Mutating a minibinder against a PqqD family protein

The target is a PqqD family protein from Ignavibacteria, possibly a single domain of it.

Target sequence: MNRLNKLAVNSEGFIFDPTTGDSYTVNPTGLFIINSLREGKEIDQIAEELSKEFEETPEEISSDISDFITHLNTYNIY

Starting binder sequence: SSSLERAEARALFQRLKEALEETLREMREEGFDVDDPTFVKKAEALLRFMEQEPALAVEVLEEAVEDFKRTGKNPMLLVLYQRILEKVRQ

Folding the sequences together gives this model.
Amino acid sequence: MNRLNKLAVNSEGFIFDPTTGDSYTVNPTGLFIINSLREGKEIDQIAEELSKEFEETPEEISSDISDFITHLNTYNIY
Amino acid sequence: SSSLERAEARALFQRLKEALEETLREMREEGFDVDDPTFVKKAEALLRFMEQEPALAVEVLEEAVEDFKRTGKNPMLLVLYQRILEKVRQ
């Protein structure tokens, strides 16, 4: 189930889910991932774009994306 | 954004905050358990969002109300959001 487009996301990394009333905060990497997913980008494309935007190794980028997706699944968002 | 846009956003936030506070008082008087810790956390999250993004908050709450009416889910949040919107529209 994909509820990403129902989230209210601001540029500071504050995320409000109006359908549950819950909120979350994300770091700049997480904010980039969630905005990219909301735009319909593929995971591979996101990883490529992150390697250009942030100072992380390919292994760290892949790990960061995997961790973020796991958290989204935990909250039944992705 | 312009100085005028920021002033309008602060004014809208104040209206939303007052609407939230009045709605919570009304709900408590009507027997809703607005002091439940989970609900309190959700009201606090809403207040924080309204402060940061007041215009977006109105849009988002309007969409959530329509979703709750369609699905029958989250009746306590429906009451909260709908009454805030009614007060702000005045």

Every structure and binding outcome here is a computed prediction, and none has been measured.

Candidate 1. What happens with valine in place of the binder's Tyr81?

Result: Predicted binding is reduced. Tyr81, in helix 4, rests against target Pro18 and hydrogen-bonds to its backbone. Valine, shorter and without a hydroxyl, keeps no steady contact, and binder Leu46 and Leu77 also lose their packing. The starting design remains the current lead.

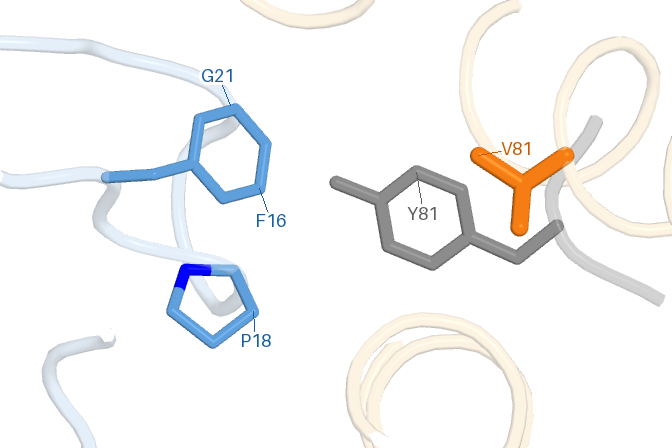
Valine in place of binder Tyr81 near target Phe16, Pro18 and Gly21, with the old side chain gray, the new one orange and target residues blue. Throughout, dashed lines are the polar contacts of just the one model drawn; only those that persist from model to model count as bonds in the text.

Candidate 2. How does the binder fare with isoleucine in place of Glu53 and glutamate in place of Asn74?

Result: It is far less likely to bind, by the model. Both are loop residues: Glu53 lies against target Asn10, and Asn74 hydrogen-bonds to the backbone of target Thr19. The candidate has no reliable placement, and the two effects cannot be separated.

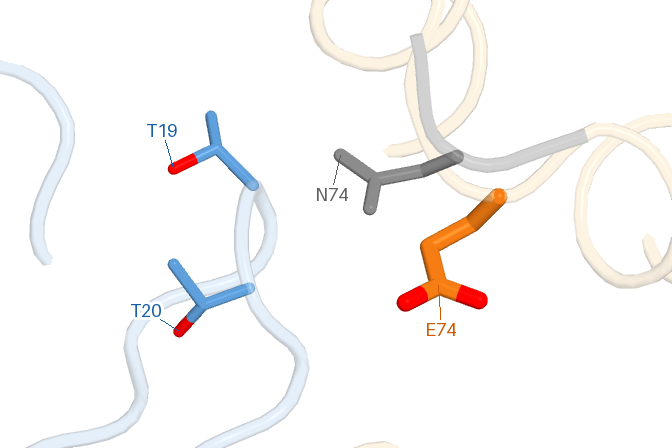
Glutamate in place of Asn74, overlaid on the lead's pose near target Thr19 and Thr20.

Candidate 3. What about methionine in place of Lys42 and glycine in place of Phe49?

Result: This helix 2 pair is predicted to be harmful. Lys42 hydrogen-bonds to the backbone of target Thr20 and forms a salt bridge with Asp22, while Phe49 covers target Ala8, Phe14 and Phe16. Methionine has no charge and glycine no side chain, so either could weaken the hold. The binder shifts, bringing Met42 against target Phe16.

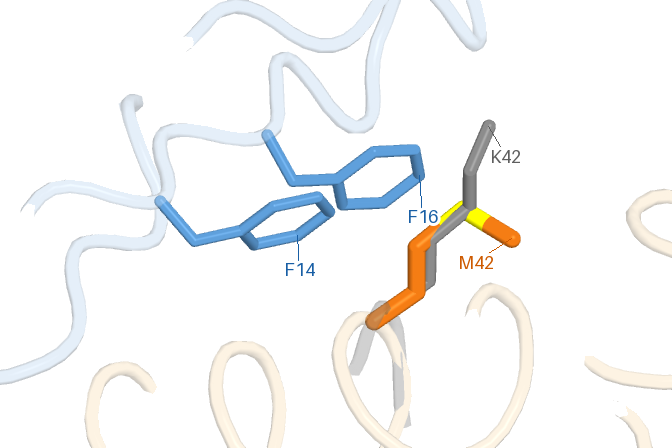
Methionine in place of Lys42 near target Phe14 and Phe16, with the old binder overlaid on the new pose.

Candidate 4. What does threonine in place of Glu53 do alone?

Result: Predicted binding is greatly reduced, and the model finds no dependable pose. Packing against target Asn10 hardly explains so large an effect. Glutamate's charge or its influence on the binder's loop may matter.

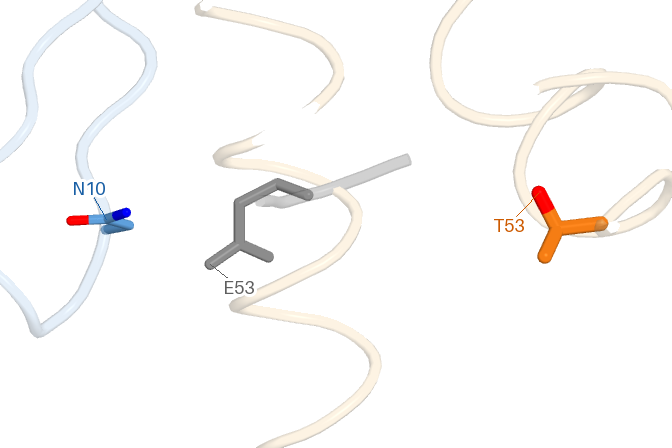
Threonine in place of Glu53, overlaid on the lead's pose near target Asn10.

Candidate 5. What follows from glutamate in place of Leu46, valine in place of Phe49 and arginine in place of Tyr81?

Result: The trio is predicted to be very harmful, leaving no credible complex. Leu46 and Phe49 both cover target Phe16, and Tyr81 meets target Pro18. Adding charges and removing bulk probably suits this nonpolar surface poorly, though no one mutation can be blamed.

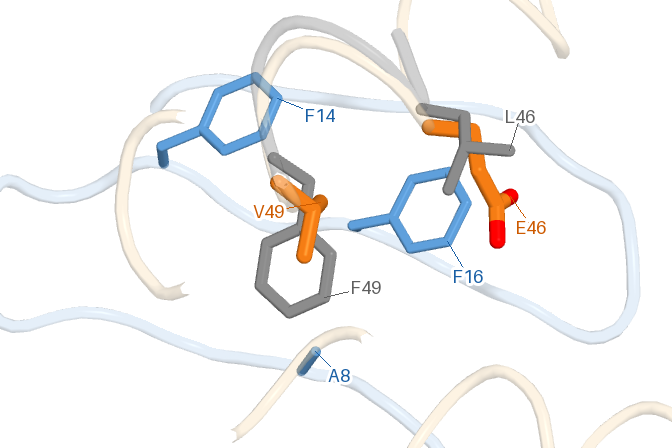
Valine in place of Phe49 and glutamate in place of Leu46, overlaid on the lead's pose near target Ala8, Phe14 and Phe16.

Candidate 6. What is the effect of tyrosine in place of Ala45?

Result: The binder is predicted to bind more tightly. Alanine, in helix 2, touches target Phe16, whereas the longer tyrosine reaches target Asp22 and Ser23. Binder Leu56 also gains contact with target Ala8. The added packing seems to outweigh the loss of Lys42's salt bridge. This becomes the current lead, carrying Tyr45.

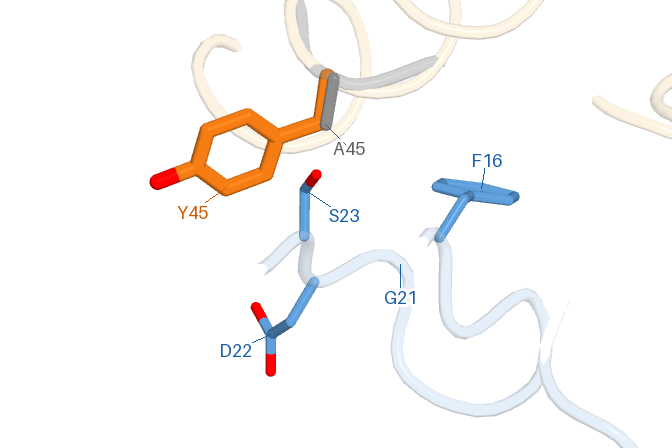
Tyrosine in place of Ala45 near target Phe16, Gly21, Asp22 and Ser23.

Candidate 7. On this lead, what does isoleucine in place of Phe49 do?

Result: The model finds binding far less likely and cannot settle on a pose. Phe49 here covers target Ala8 and Phe16. Isoleucine is also hydrophobic, but its smaller, branched shape may fit poorly in this version of the interface.

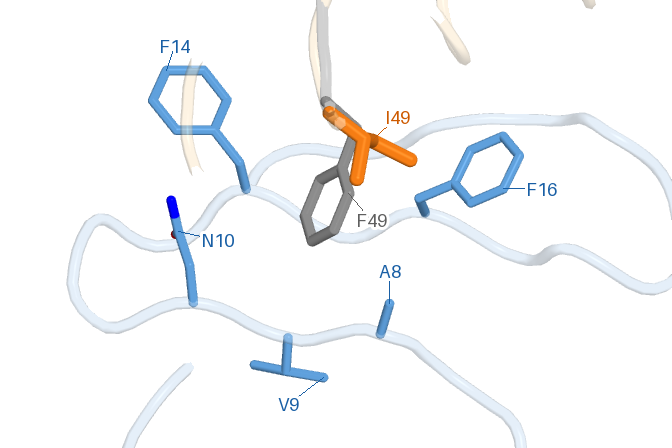
Isoleucine in place of Phe49, overlaid on the lead's pose near target Ala8, Val9, Asn10, Phe14 and Phe16.

Candidate 8. What about alanine in place of Tyr45, isoleucine in place of Phe49 and glutamate in place of Asp67?

Result: Predicted binding is improved. Ala45 returns to target Phe16, and Ile49 contacts target Ala8, Phe14 and Phe16. Glu67, in helix 3, preserves the salt bridge with target Lys6, although binder Gln52 leaves target Phe14. Compared with candidate 7, isoleucine's value evidently depends on the accompanying mutations, plausibly the one a helical turn away at 45. The current lead is now the starting design with Ile49 and Glu67.

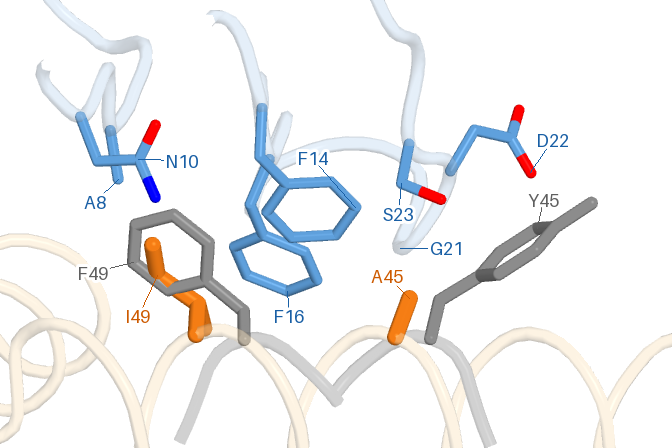
Isoleucine in place of Phe49 and alanine in place of Tyr45 near target Ala8, Asn10, Phe14, Phe16 and Gly21 to Ser23.

Candidate 9. What comes of valine in place of Leu56, serine in place of Asn74 and leucine in place of Tyr81?

Result: The binder is predicted to bind much more weakly, and its placement is uncertain. The original residues touch target Ala8, Thr19 and Pro18, respectively. Each replacement is smaller, and leucine cannot supply tyrosine's hydrogen bond, so several supports may go at once.

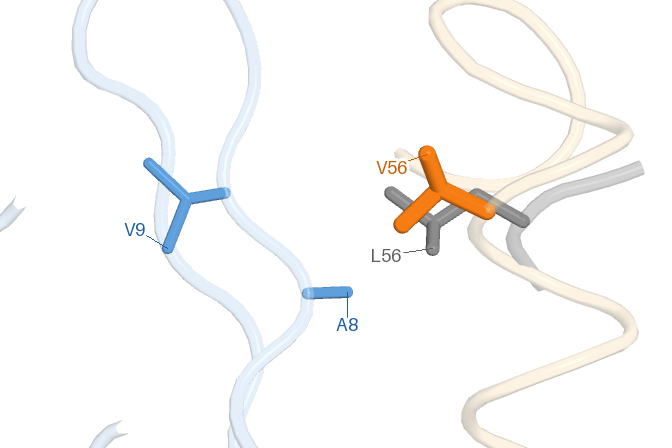
Valine in place of Leu56 near target Ala8 and Val9.

Candidate 10. How about valine in place of Ile49, serine in place of Ala64 and lysine in place of Leu77?

Result: Predicted binding falls sharply. Val49 keeps target Phe14 and Phe16 but misses Ala8, and Ser64 in helix 3 only grazes target Pro18. Lys77 in helix 4 lies against target Thr19 and Thr20, while binder Asn74 loses its hydrogen bond. Thinner hydrophobic packing may contribute, but the mutations are not tested separately.

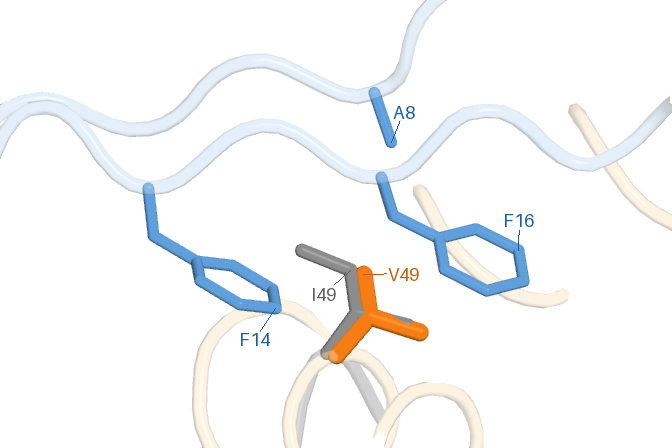
Valine in place of Ile49 near target Ala8, Phe14 and Phe16.

Candidate 11. What changes with phenylalanine in place of Leu61?

Result: The mutation is predicted to be harmful. Leu61, in helix 3, just brushes target Phe16, and phenylalanine makes fuller contact. That does not explain the outcome, though the ring might crowd nearby binder residues.

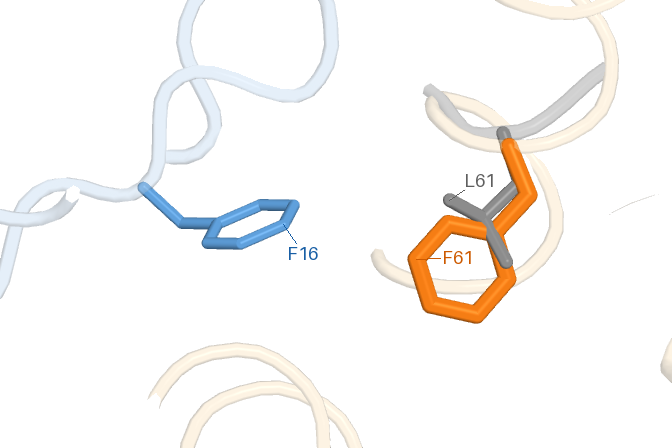
Phenylalanine in place of Leu61 near target Phe16.

Candidate 12. What do aspartate in place of Ala45 and lysine in place of Arg48 bring?

Result: This candidate is less likely to bind, by the model. Asp45 keeps target Phe16 and adds a hydrogen bond to target Ser23, while Lys48 lies against target Phe14 as arginine does. An acid beside a nonpolar ring, or the loss of arginine's flat tip, may cost more than the bond gains.

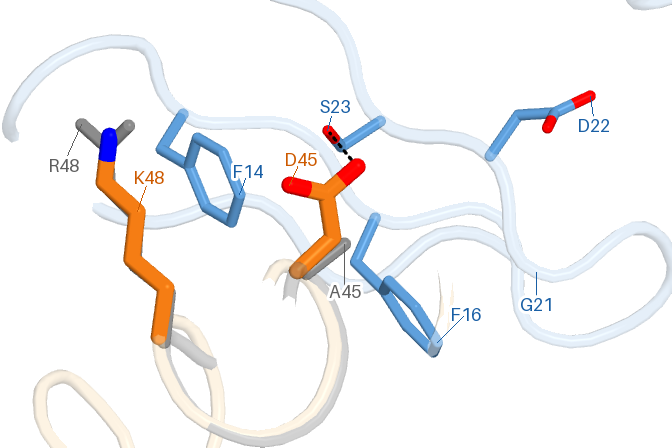
Aspartate in place of Ala45 and lysine in place of Arg48 near target Phe14, Phe16 and Gly21 to Ser23.

Candidate 13. And histidine in place of Arg48?

Result: Much weaker binding is predicted. Histidine gives up target Phe14 and only skims target Val9. The binder moves, with Leu46 leaving target Phe16 and Lys42 switching its hydrogen bond from target Thr20 to Gly21. Arginine's long contact with Phe14 appears to help set the pose.

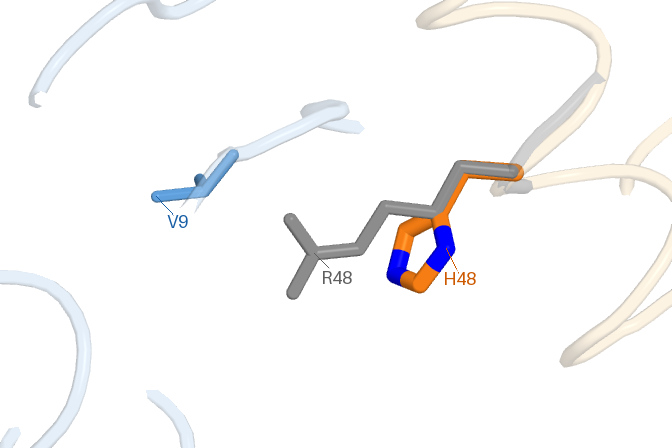
Histidine in place of Arg48 near target Val9, with the old binder overlaid on the new pose.

Candidate 14. What happens with glutamate in place of Leu56 and lysine in place of Val60?

Result: Predicted binding is reduced. Both helix 3 residues originally touch target Ala8, and Val60 also meets target Pro18. Glu56 adds a hydrogen bond to the backbone of target Val9 and a salt bridge with target Arg38. Lys60 hydrogen-bonds to the backbone of target Asn5, but leaves Pro18 and approaches the similarly charged Arg38. Repulsion and the cost of shedding water from charged groups may outweigh the new bonds.

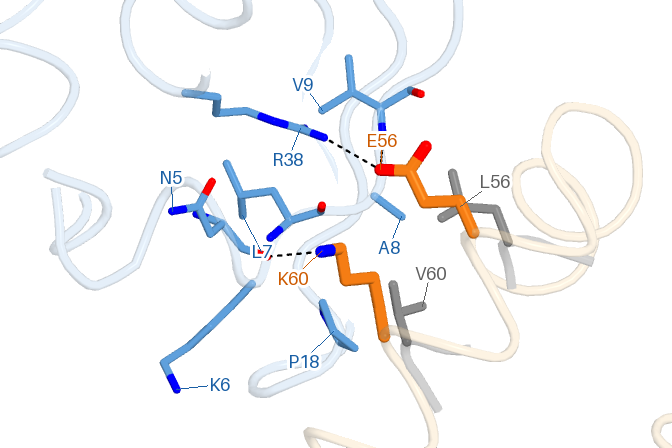
Lysine in place of Val60 and glutamate in place of Leu56 near target Asn5 to Val9, Pro18 and Arg38.

Candidate 15. What about isoleucine in place of Gln52 and tyrosine in place of Glu53?

Result: The pair is predicted to be very harmful, with no trustworthy pose. Gln52, in helix 2, hydrogen-bonds to target Asn10, and Glu53 rests against it. Candidate 4 makes the loss of Glu53 a likely cause, without proving it.

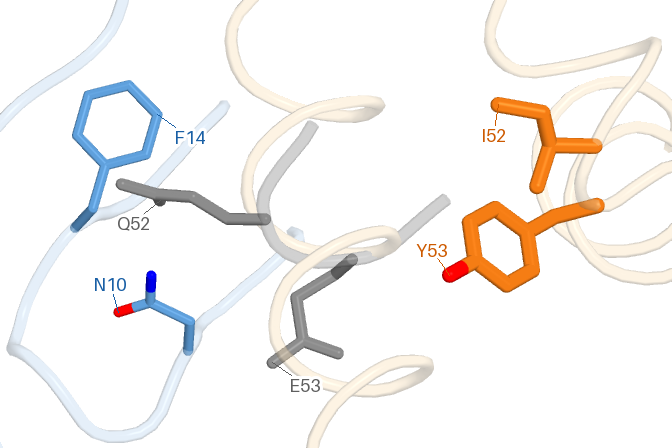
Isoleucine in place of Gln52 and tyrosine in place of Glu53, overlaid on the lead's pose near target Asn10 and Phe14.

Candidate 16. How does alanine in place of Leu56 fare?

Result: Binding becomes far less likely in the model. Alanine loses leucine's contact with target Ala8, and the binder shifts much as in candidate 13. Leucine's nonpolar reach seems to steady this edge of the interface.

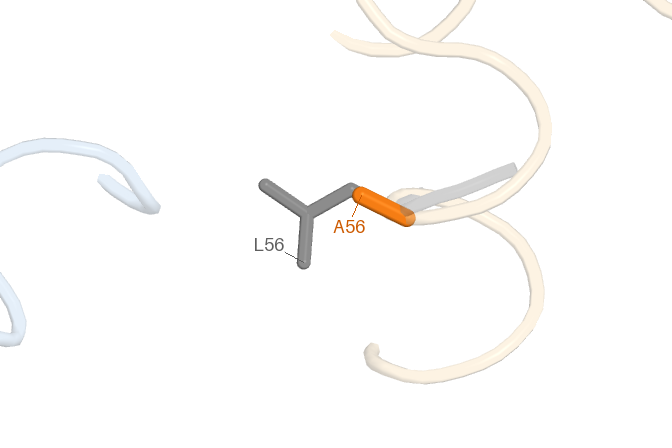
Alanine in place of Leu56, with the old binder overlaid on the new pose and no target residue near enough to draw.

Candidate 17. What follows from alanine in place of Leu61 and histidine in place of Asn74?

Result: The binder is predicted to bind more weakly. His74 retains the hydrogen bond to the backbone of target Thr19, while Ala61 loses a faint contact with target Phe16. These small differences leave the outcome largely unexplained.

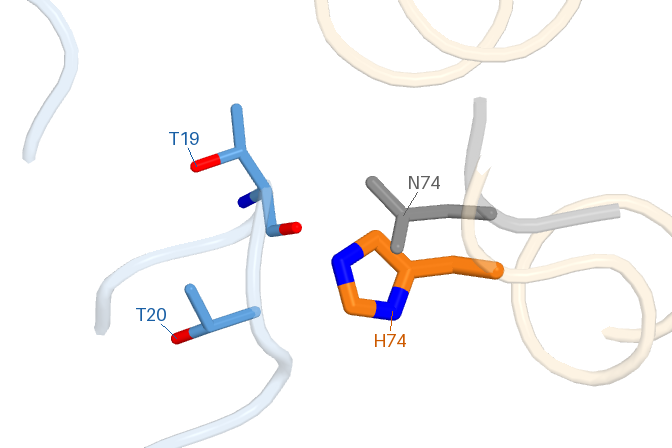
Histidine in place of Asn74 near target Thr19 and Thr20.

Candidate 18. What is the effect of valine in place of Gln52 and isoleucine in place of Leu61?

Result: Together they are predicted to be helpful. Val52 exchanges the hydrogen bond with target Asn10 for packing against it, and Ile61 lightly touches target Pro18 as well as Phe16. These branched side chains may fit more snugly, though neither can be credited alone. Both are carried into the current lead.

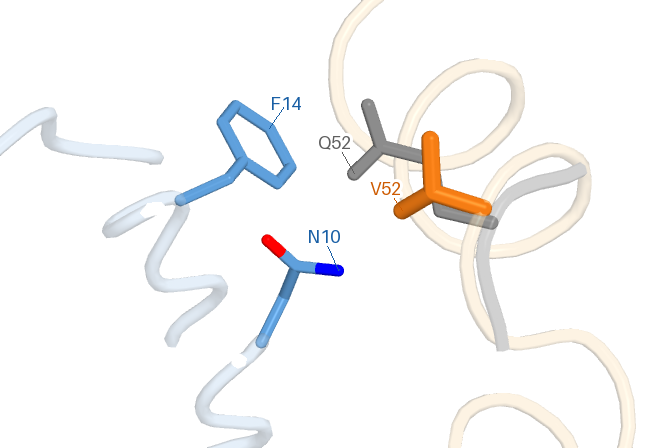
Valine in place of Gln52 near target Asn10 and Phe14.

Candidate 19. What comes of methionine in place of Glu53, proline in place of Leu56 and phenylalanine in place of Tyr81?

Result: Predicted binding is greatly reduced, and no convincing complex forms. The original residues meet target Asn10, Ala8 and Pro18, respectively. Methionine removes a charge, proline may distort helix 3, and phenylalanine lacks the hydroxyl that bonds to Pro18. Any of these could contribute.

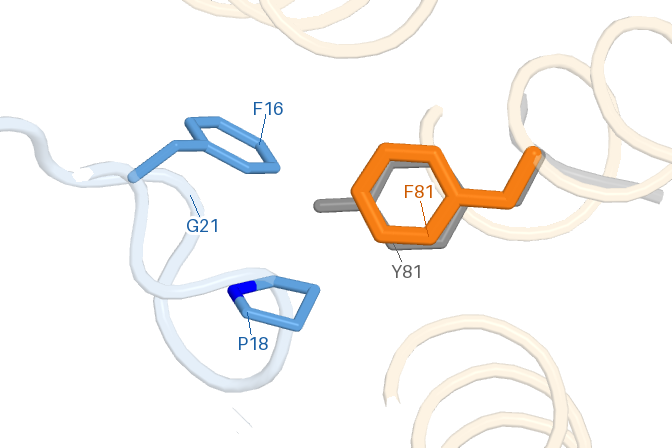
Phenylalanine in place of Tyr81, overlaid on the lead's pose near target Phe16, Pro18 and Gly21.

The best design overall is candidate 18, which differs from the start by Ile49, Val52, Ile61 and Glu67. Its interface is modelled with confidence, and it is predicted to bind much more tightly than the starting binder.

Final binder sequence: SSSLERAEARALFQRLKEALEETLREMREEGFDVDDPTFVKKAEALLRIMEVEPALAVEVIEEAVEEFKRTGKNPMLLVLYQRILEKVRQ

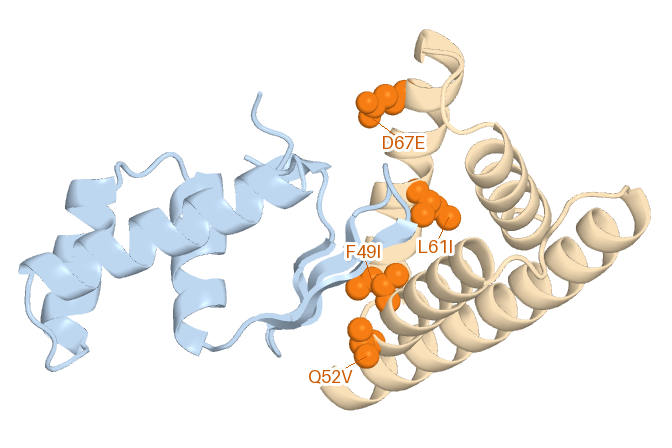
The whole final complex, with the target pale blue, the binder pale orange and side chains that differ from the start as orange spheres.

The predictions favor a binder that covers target Ala8, Phe14, Phe16 and Pro18 with well-fitted nonpolar side chains. Binder Ala45, Leu46, Ile49, Leu56, Val60 and Ala64 do this, with Arg48 lying along Phe14. Positions 45 and 49 are best chosen together, since tyrosine at 45 is favorable with phenylalanine at 49, while isoleucine succeeds in a design with alanine at 45. Medium-sized hydrophobic residues suit positions 52 and 61 in the best design.

At the target's Pro18 to Thr20 loop, the predictions favor backbone hydrogen bonds from binder Tyr81, Asn74 and Lys42, with packing from Phe68 and Leu77. Lys42 also pairs with target Asp22, whereas Glu67's salt bridge is absent from the final model. Glu53, beside target Asn10, is worth keeping, as every candidate replacing it loses a reliable pose. The predictions argue against shortening Leu56 or Tyr81, putting histidine at 48 or phenylalanine at 61, and bringing new charges onto the nonpolar patch, even when they add hydrogen bonds.